An arginine on one helix of rubrerythrin, a protein from Bacillales, lies beside a leucine, offering a charge and a greasy surface side by side. A 72-residue minibinder is modelled against this site. All structures and binding outcomes here are computed rather than measured.

Target sequence: MYMYVNQSQGFANYQTNPQIAVMLIKEAMGDEKNDAMFYQYLISHAPDEEDRRVIQSVRNDELKHHNMFKTIYYHLTGHYPTTEEHSSFTPPRNYPDGLRRAIFGESGAVELYRRIWFAVPTEIYKNMVFEIMTDEQKHAARYNYLYAKTR

Starting binder: DEDFELFEGGPDFMDYADEAKDRGEISEDIVNEIESVLFDFSLSDEEIFDILKNDPDLRDVFEAFLEAAREQ

Predicted starting complex, target first:
């Protein structure tokens, strides 16, 4: 918010801006806190092996995405991101509620990652962010499939 | 450390742990503990590596992963 006070409107939001990319990547990496407890909840409550394997695959993609963002951050700044404090975990009410939370979380993340995609300066980084962004769309679709099975 | 480079921040080990659990070599509780360590993004890769290498519950499966990775 304060960071946008002095930016012009129009095309600025669609232009390469390494300083904006760095800030948004750090935000994306910080938003992944508590993911482990969330995945543990879903996996432990999954009713069958199909659900469990889908959730495990999404979890493993998340670790890969974290490393990819960390790599881009390092190449843009010369540093790894600073350590941030942990936030607390609030369990879902039940397994379908957890799947619903995952659907909205994954689809919401696409919007942040799209802003990163606009901002990163090189084709390689854009391709890496594109992979991350389209994986989040894939994950939302898979969670929606699992949610439909609970009905 | 060559083992640290094989670790590559954890994704391959997370896959390995899932497969080890499917083979009956480790419990789900151990997989959950590994996941919690790898997802602690307040820790550096070096700190995570040291925890995995030294934790009495995790070090055996982590060493098995490193041995498998060295042979590739």
């Amino acid at each position: 918010m304060y960071m946008y006070v002095n930016q012009s409107q129009g095309f600025a939001n669609y232009q390469t801006n390494p300083q904006i990319a760095v800030m948004l990547i750090k935000e994306a990496m910080g938003d992944e806190k508590n993911d482990a407890m969330f995945y543990q909840y879903l996996i432990s409550h999954a009713p069958d092996e199909e659900d469990r394997r889908v959730i495990q695959s999404v979890r493993n993609d998340e670790l890969k995405h974290h490393n990819m963002f960390k790599t881009i951050y390092y190449h843009l700044t010369g540093h790894y991101p600073t350590t941030e404090e942990h936030s607390s975990f609030t369990p879902p009410r039940n397994y379908p509620d957890g799947l619903r939370r995952a659907i909205f979380g994954e689809s919401g993340a696409v919007e942040l990652y799209r802003r990163i995609w606009f901002a990163v300066p090189t084709e390689i980084y854009k391709n890496m962010v594109f992979e991350i962004m389209t994986d989040e769309q894939k994950h939302a679709a898979r969670y929606n499939y699992l949610y439909a099975k609970t009905r | 450390d060559e083992d640290f480079e094989l670790f590559e921040g954890g994704p391959d080990f997370m896959d390995y742990a899932d497969e080890a659990k499917d083979r009956g070599e480790i419990s789900e509780d151990i997989v959950n503990e590994i996941e919690s360590v790898l997802f602690d993004f307040s820790l550096s890769d070096e700190e995570i590596f040291d925890i995995l290498k030294n934790d009495p519950d995790l070090r055996d499966v982590f060493e098995a992963f490193l041995e498998a990775a060295r042979e590739q």

That arginine is target R59, and the leucine is L63. Mutations are always in the binder, and each design is compared with the parent sequence, the best so far.

What comes of D22→E + S36→E, when D22 has no steady partner and S36 hydrogen-bonds to target Q40? Predicted binding is reduced. E36 keeps that bond, while E22 pairs with target R53 but nears target E49, where repulsion may offset the gain.

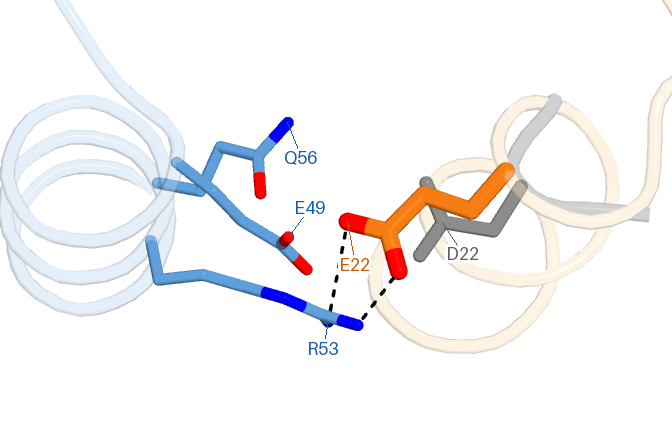
D22→E near target E49, R53 and Q56, with the old side chain gray, the new one orange and target residues blue. In every panel, a dashed line is a polar contact in that particular model; a bond that most other predictions lack is treated as absent in the text.

How does V31→Y + F41→Q fare, where V31 grazes target R59 and loop residue F41 rests on target E32 and H66? Predicted affinity falls sharply. No reliable binding arrangement emerges, and either mutation could be responsible.

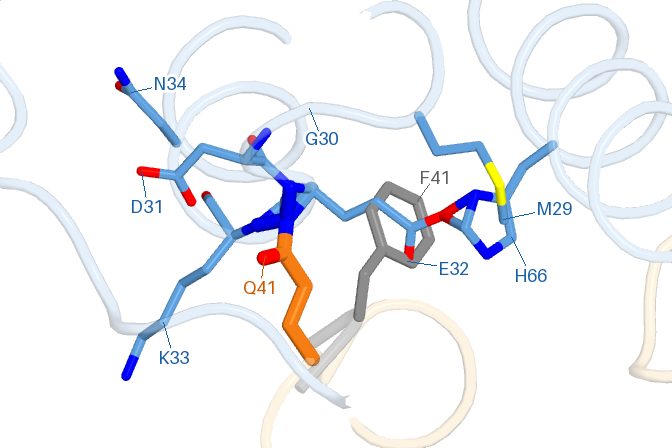
F41→Q near target M29, E32, K33 and H66.

What about F39→Y + F41→N, which changes that loop residue along with the helical F39, lying against target D35, A36, Y39, R59 and L63? The modelled interaction gets much weaker, and the binder cannot be placed with confidence. A hydroxyl may fit poorly at 39, though N41 could also be at fault.

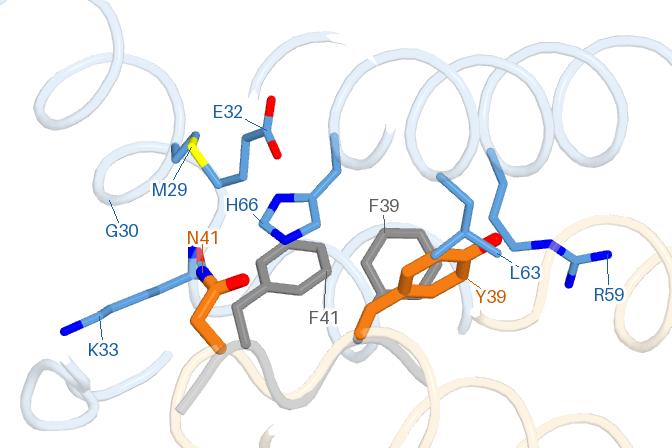
F39→Y + F41→N overlaid on the parent pose, near target E32, R59, L63 and H66.

Where does D18→H + F39→L lead, given that D18 forms a salt bridge with target R59 and a hydrogen bond with target N60? It is predicted to destabilize the complex severely, leaving the pose uncertain. Losing the charge, the broad ring or both may explain this.

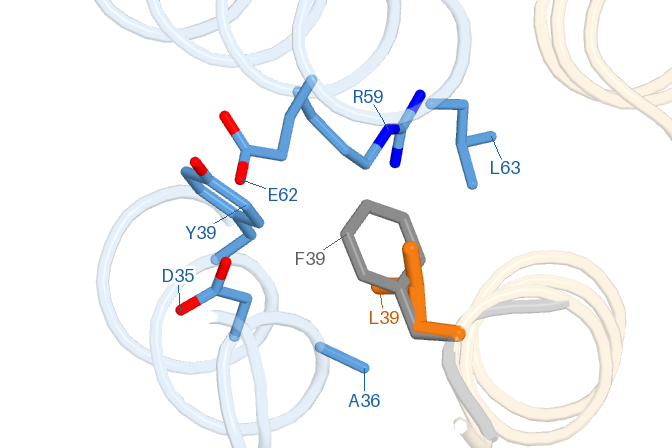
F39→L overlaid on the parent pose, near target A36, Y39, R59 and L63.

And V31→M + F41→E, again replacing the valine by target R59 and the ring on target E32 and H66? Predicted binding is improved, and this becomes the parent sequence. The binder shifts: E41 lies against target M29 and P81, M31 brushes target Q40 and R59, and the backbone of binder F39 bonds to target H66. The new seating may explain the gain, but neither mutation can claim it alone.

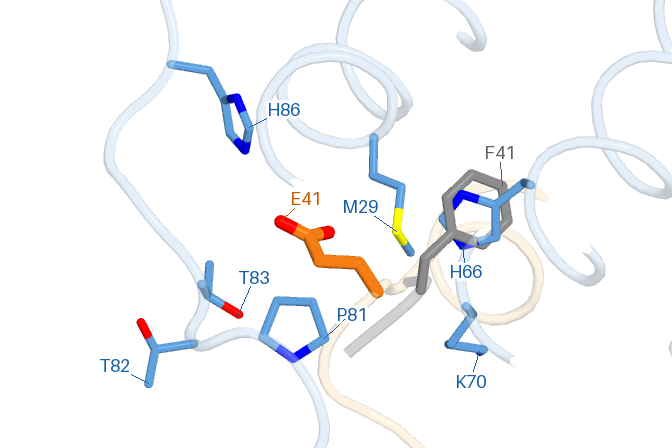
F41→E near target M29, H66 and P81, with the old binder overlaid on the new pose.

What follows from G9→T + S44→F, where the G9 backbone bonds to target N67 and binder S44 touches target Y80? Predicted affinity falls. F44 still meets Y80, but T9 loses the bond, perhaps because this loop needs glycine's flexibility.

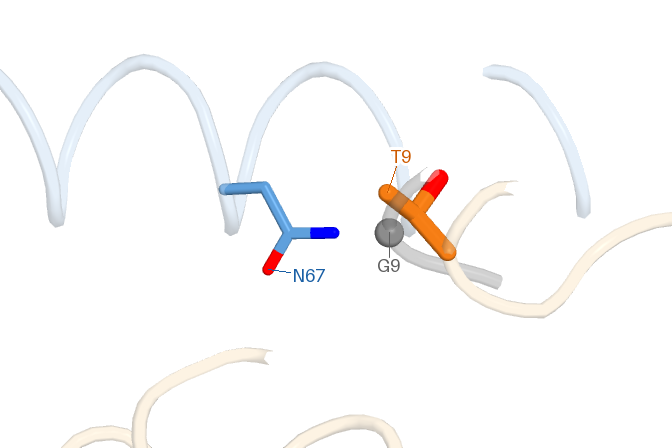
G9→T beside target N67.

How about M14→V + S36→T, with M14 spanning target R59, N60 and L63, and S36 now skimming target K33? Predicted binding is essentially unchanged, and the parent sequence stays. V14 reaches only R59 and T36 still skims K33, suggesting that methionine's full reach is dispensable.

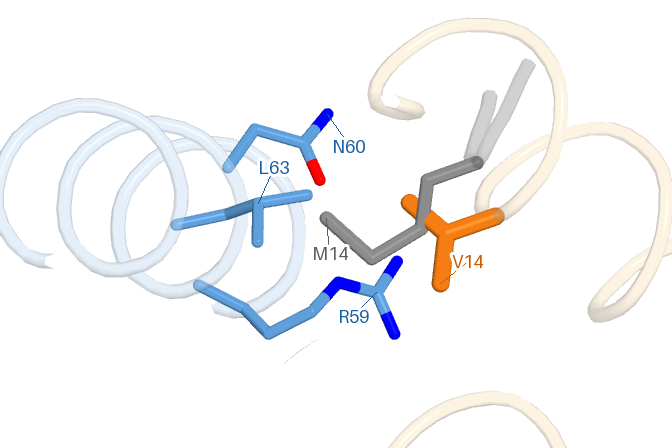
M14→V near target R59, N60 and L63.

What happens with M14→Q + L43→I, changing the same methionine and a leucine whose backbone bonds to target K70? The pair is expected to reduce affinity greatly, and no dependable pose is found. Since valine is tolerated at 14, a polar amide there is a plausible cause, though I43 may contribute.

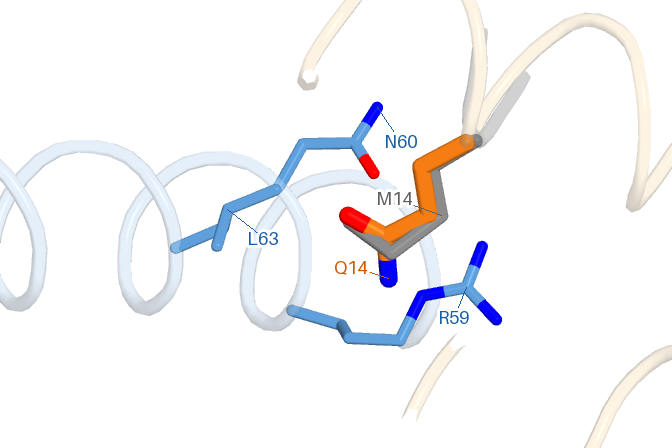
M14→Q overlaid on the parent pose, near target R59, N60 and L63.

What of D22→E + E35→L, when D22 now forms a salt bridge with target R52, and E35 with target R59? The modelled interaction gets stronger, and both mutations are carried forward. L35 settles against target M37 and Q40, while E22 only grazes R52. Binder D15 pairs with R59 and binder E19 with R52. Nonpolar packing by leucine is a likely source of the gain, though it is not tested alone.

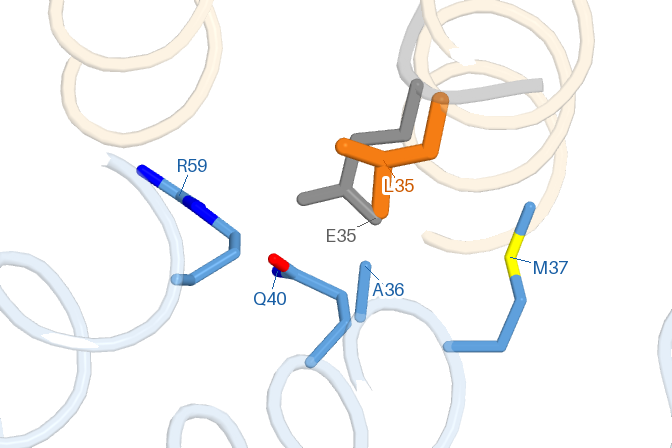
E35→L near target A36, M37, Q40 and R59.

How does the complex respond to D15→Q + F39→D, where D15 engages target R59 and N60, and F39 sits among target E32, K33, A36, E62, L63 and H66? Predicted affinity drops steeply, with no trustworthy pose. Aspartate would trade a large nonpolar surface for a charge near the target's glutamates, and Q15 cannot form a salt bridge.

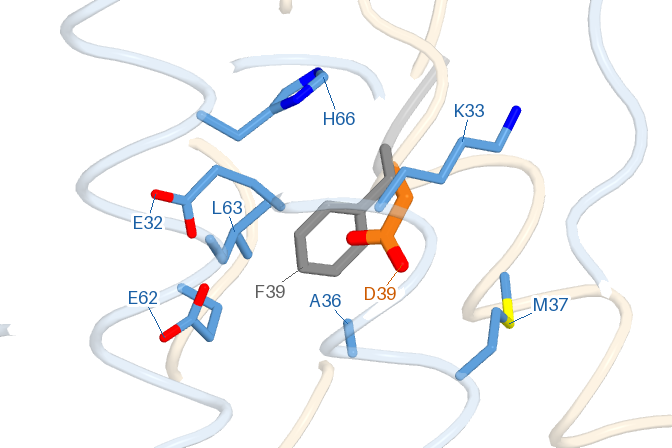
F39→D overlaid on the parent pose, near target E32, A36, E62, L63 and H66.

What results from L35→H + E41→D, with L35 on target M37 and Q40, and E41 on target P81? Predicted binding is greatly reduced. H35 moves over to target D35, A36 and R59. D41 bonds to target H66 but brings its charge close to target E32. Both that repulsion and the loss of leucine's packing could matter.

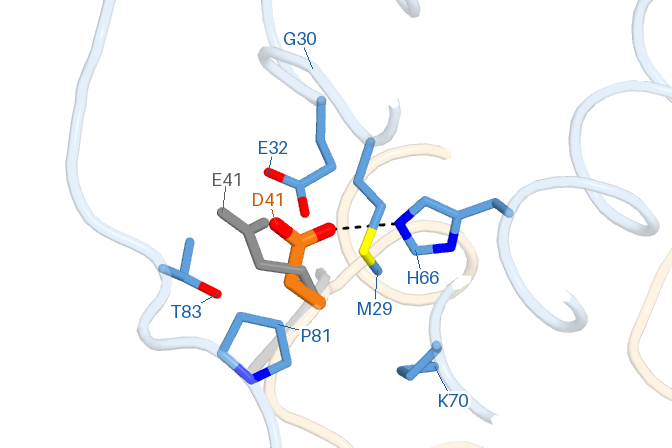
E41→D near target M29, E32, H66 and P81.

And E22→Q + L38→H, where E22 lightly touches target R52 and L38 leans on target L63? Predicted affinity holds about level, so neither is kept. Q22 hydrogen-bonds to R52 and H38 still leans on L63, suggesting some latitude at both positions.

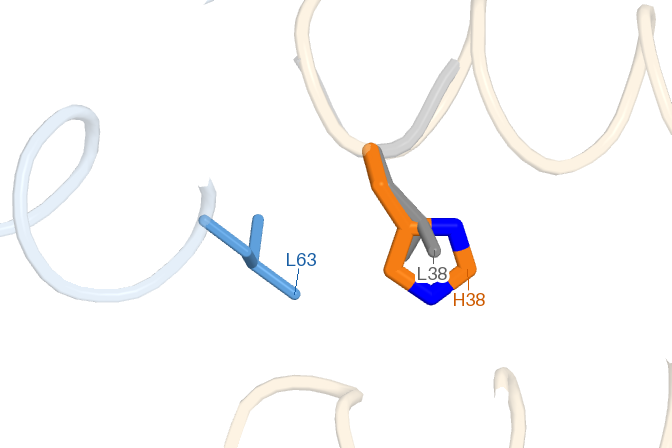
L38→H beside target L63.

What does E19→A do, given the salt bridge from E19 to target R52? Predicted binding is about the same, and the parent sequence stands. A19 has no lasting contact, but binder E22 engages target R53 and Q56, which may compensate.

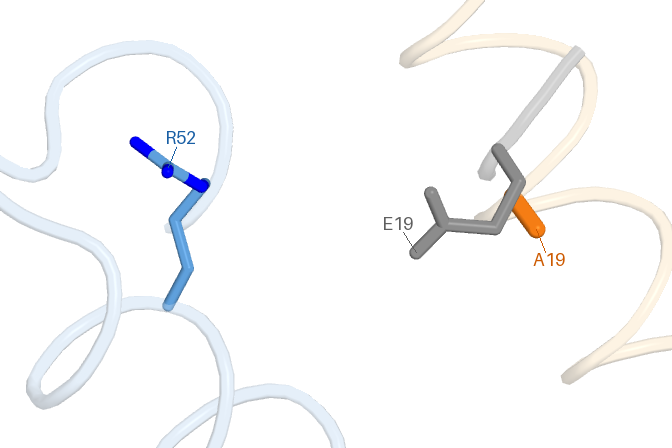
E19→A beside target R52.

How about E19→A + L43→I, changing that glutamate and the leucine whose backbone meets target K70? The modelled interaction hardly changes, and neither mutation is retained. I43 preserves the backbone bond, and binder E22 pairs with target R52. This tolerance points toward Q14 as the trouble in the earlier design with I43.

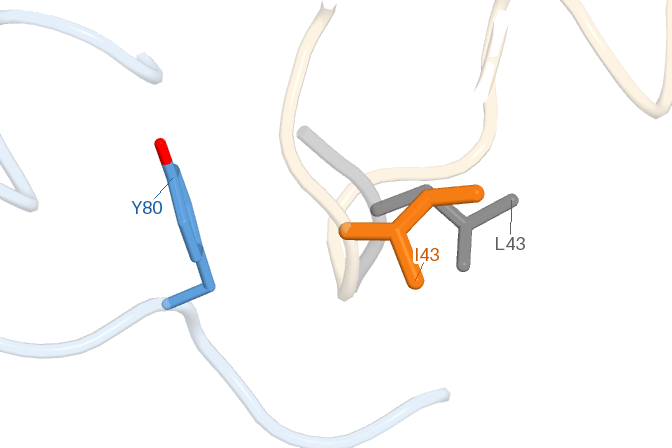
L43→I near target Y80.

What comes of N32→Y, when N32 makes only glancing contact with target M37 and Q40? It is predicted to stabilize the complex and enters the parent sequence. Y32 packs against both residues and hydrogen-bonds to the backbone of target Y41. This lone mutation earns the credit, probably because its ring covers a surface that asparagine scarcely reaches while its hydroxyl finds a partner.

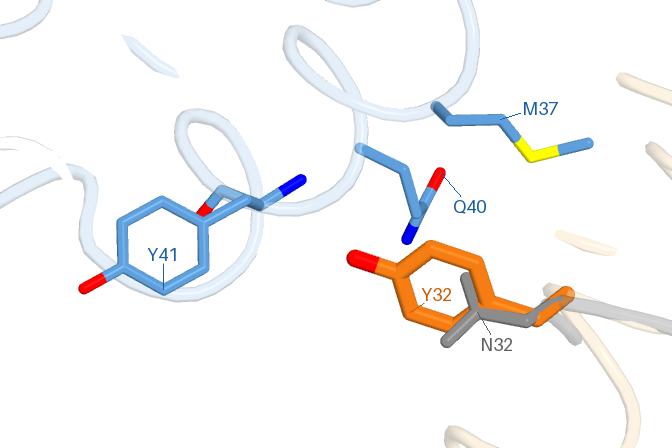
N32→Y near target M37, Q40 and Y41.

Where does E28→I + L43→I lead, with E28 hydrogen-bonded to target S44 and the L43 backbone to target K70? The modelled interaction gets far weaker, without a credible pose. Since I43 is tolerated earlier, I28 is the likelier cause. The lost bond is an incomplete explanation, because it also disappears in the design with Q22 and H38 at little predicted cost.

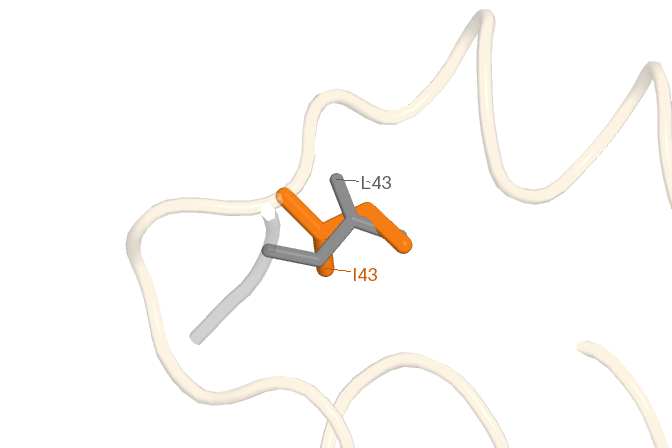
L43→I overlaid on the parent pose, with no target residue close enough to draw.

The best design overall carries D22→E + V31→M + N32→Y + E35→L + F41→E. Its interface is confidently modelled, and its predicted binding is far better than that of the start.

Final binder: DEDFELFEGGPDFMDYADEAKERGEISEDIMYEILSVLFDESLSDEEIFDILKNDPDLRDVFEAFLEAAREQ

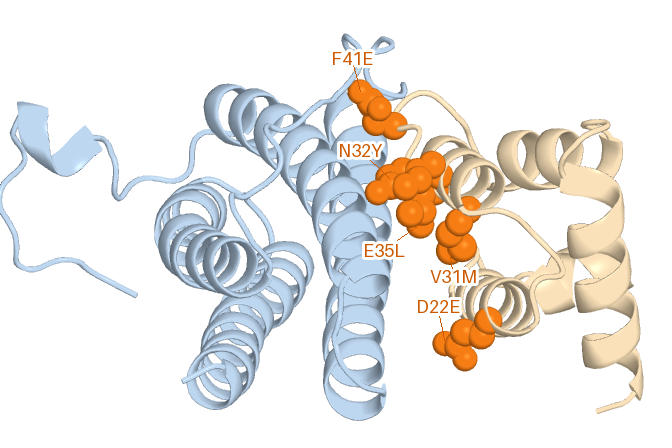
The final complex, with the target pale blue, the binder pale orange and side chains that differ from the start as orange spheres.

For this target, the predictions favor a binder with phenylalanine at 39, against target A36, L63 and H66, and with tyrosine at 32 and leucine at 35 covering target M37 and Q40. They favor a nonpolar residue at 14, aspartates at 15 and 18 facing target N60 and R59, and glutamate at 28 near target S44. In the loops, they favor glycine at 9 and glutamate at 41 against target M29 and P81, the latter introduced together with methionine at 31. Binder positions 19, 22, 38 and 43 appear more forgiving.

The predictions argue against replacing F39, placing glutamine at 14 or isoleucine at 28, and bringing an acid close to target E32, although each warning comes from paired mutations. Overall, they reward close packing on the target's helices more consistently than added salt bridges at the edge of the site.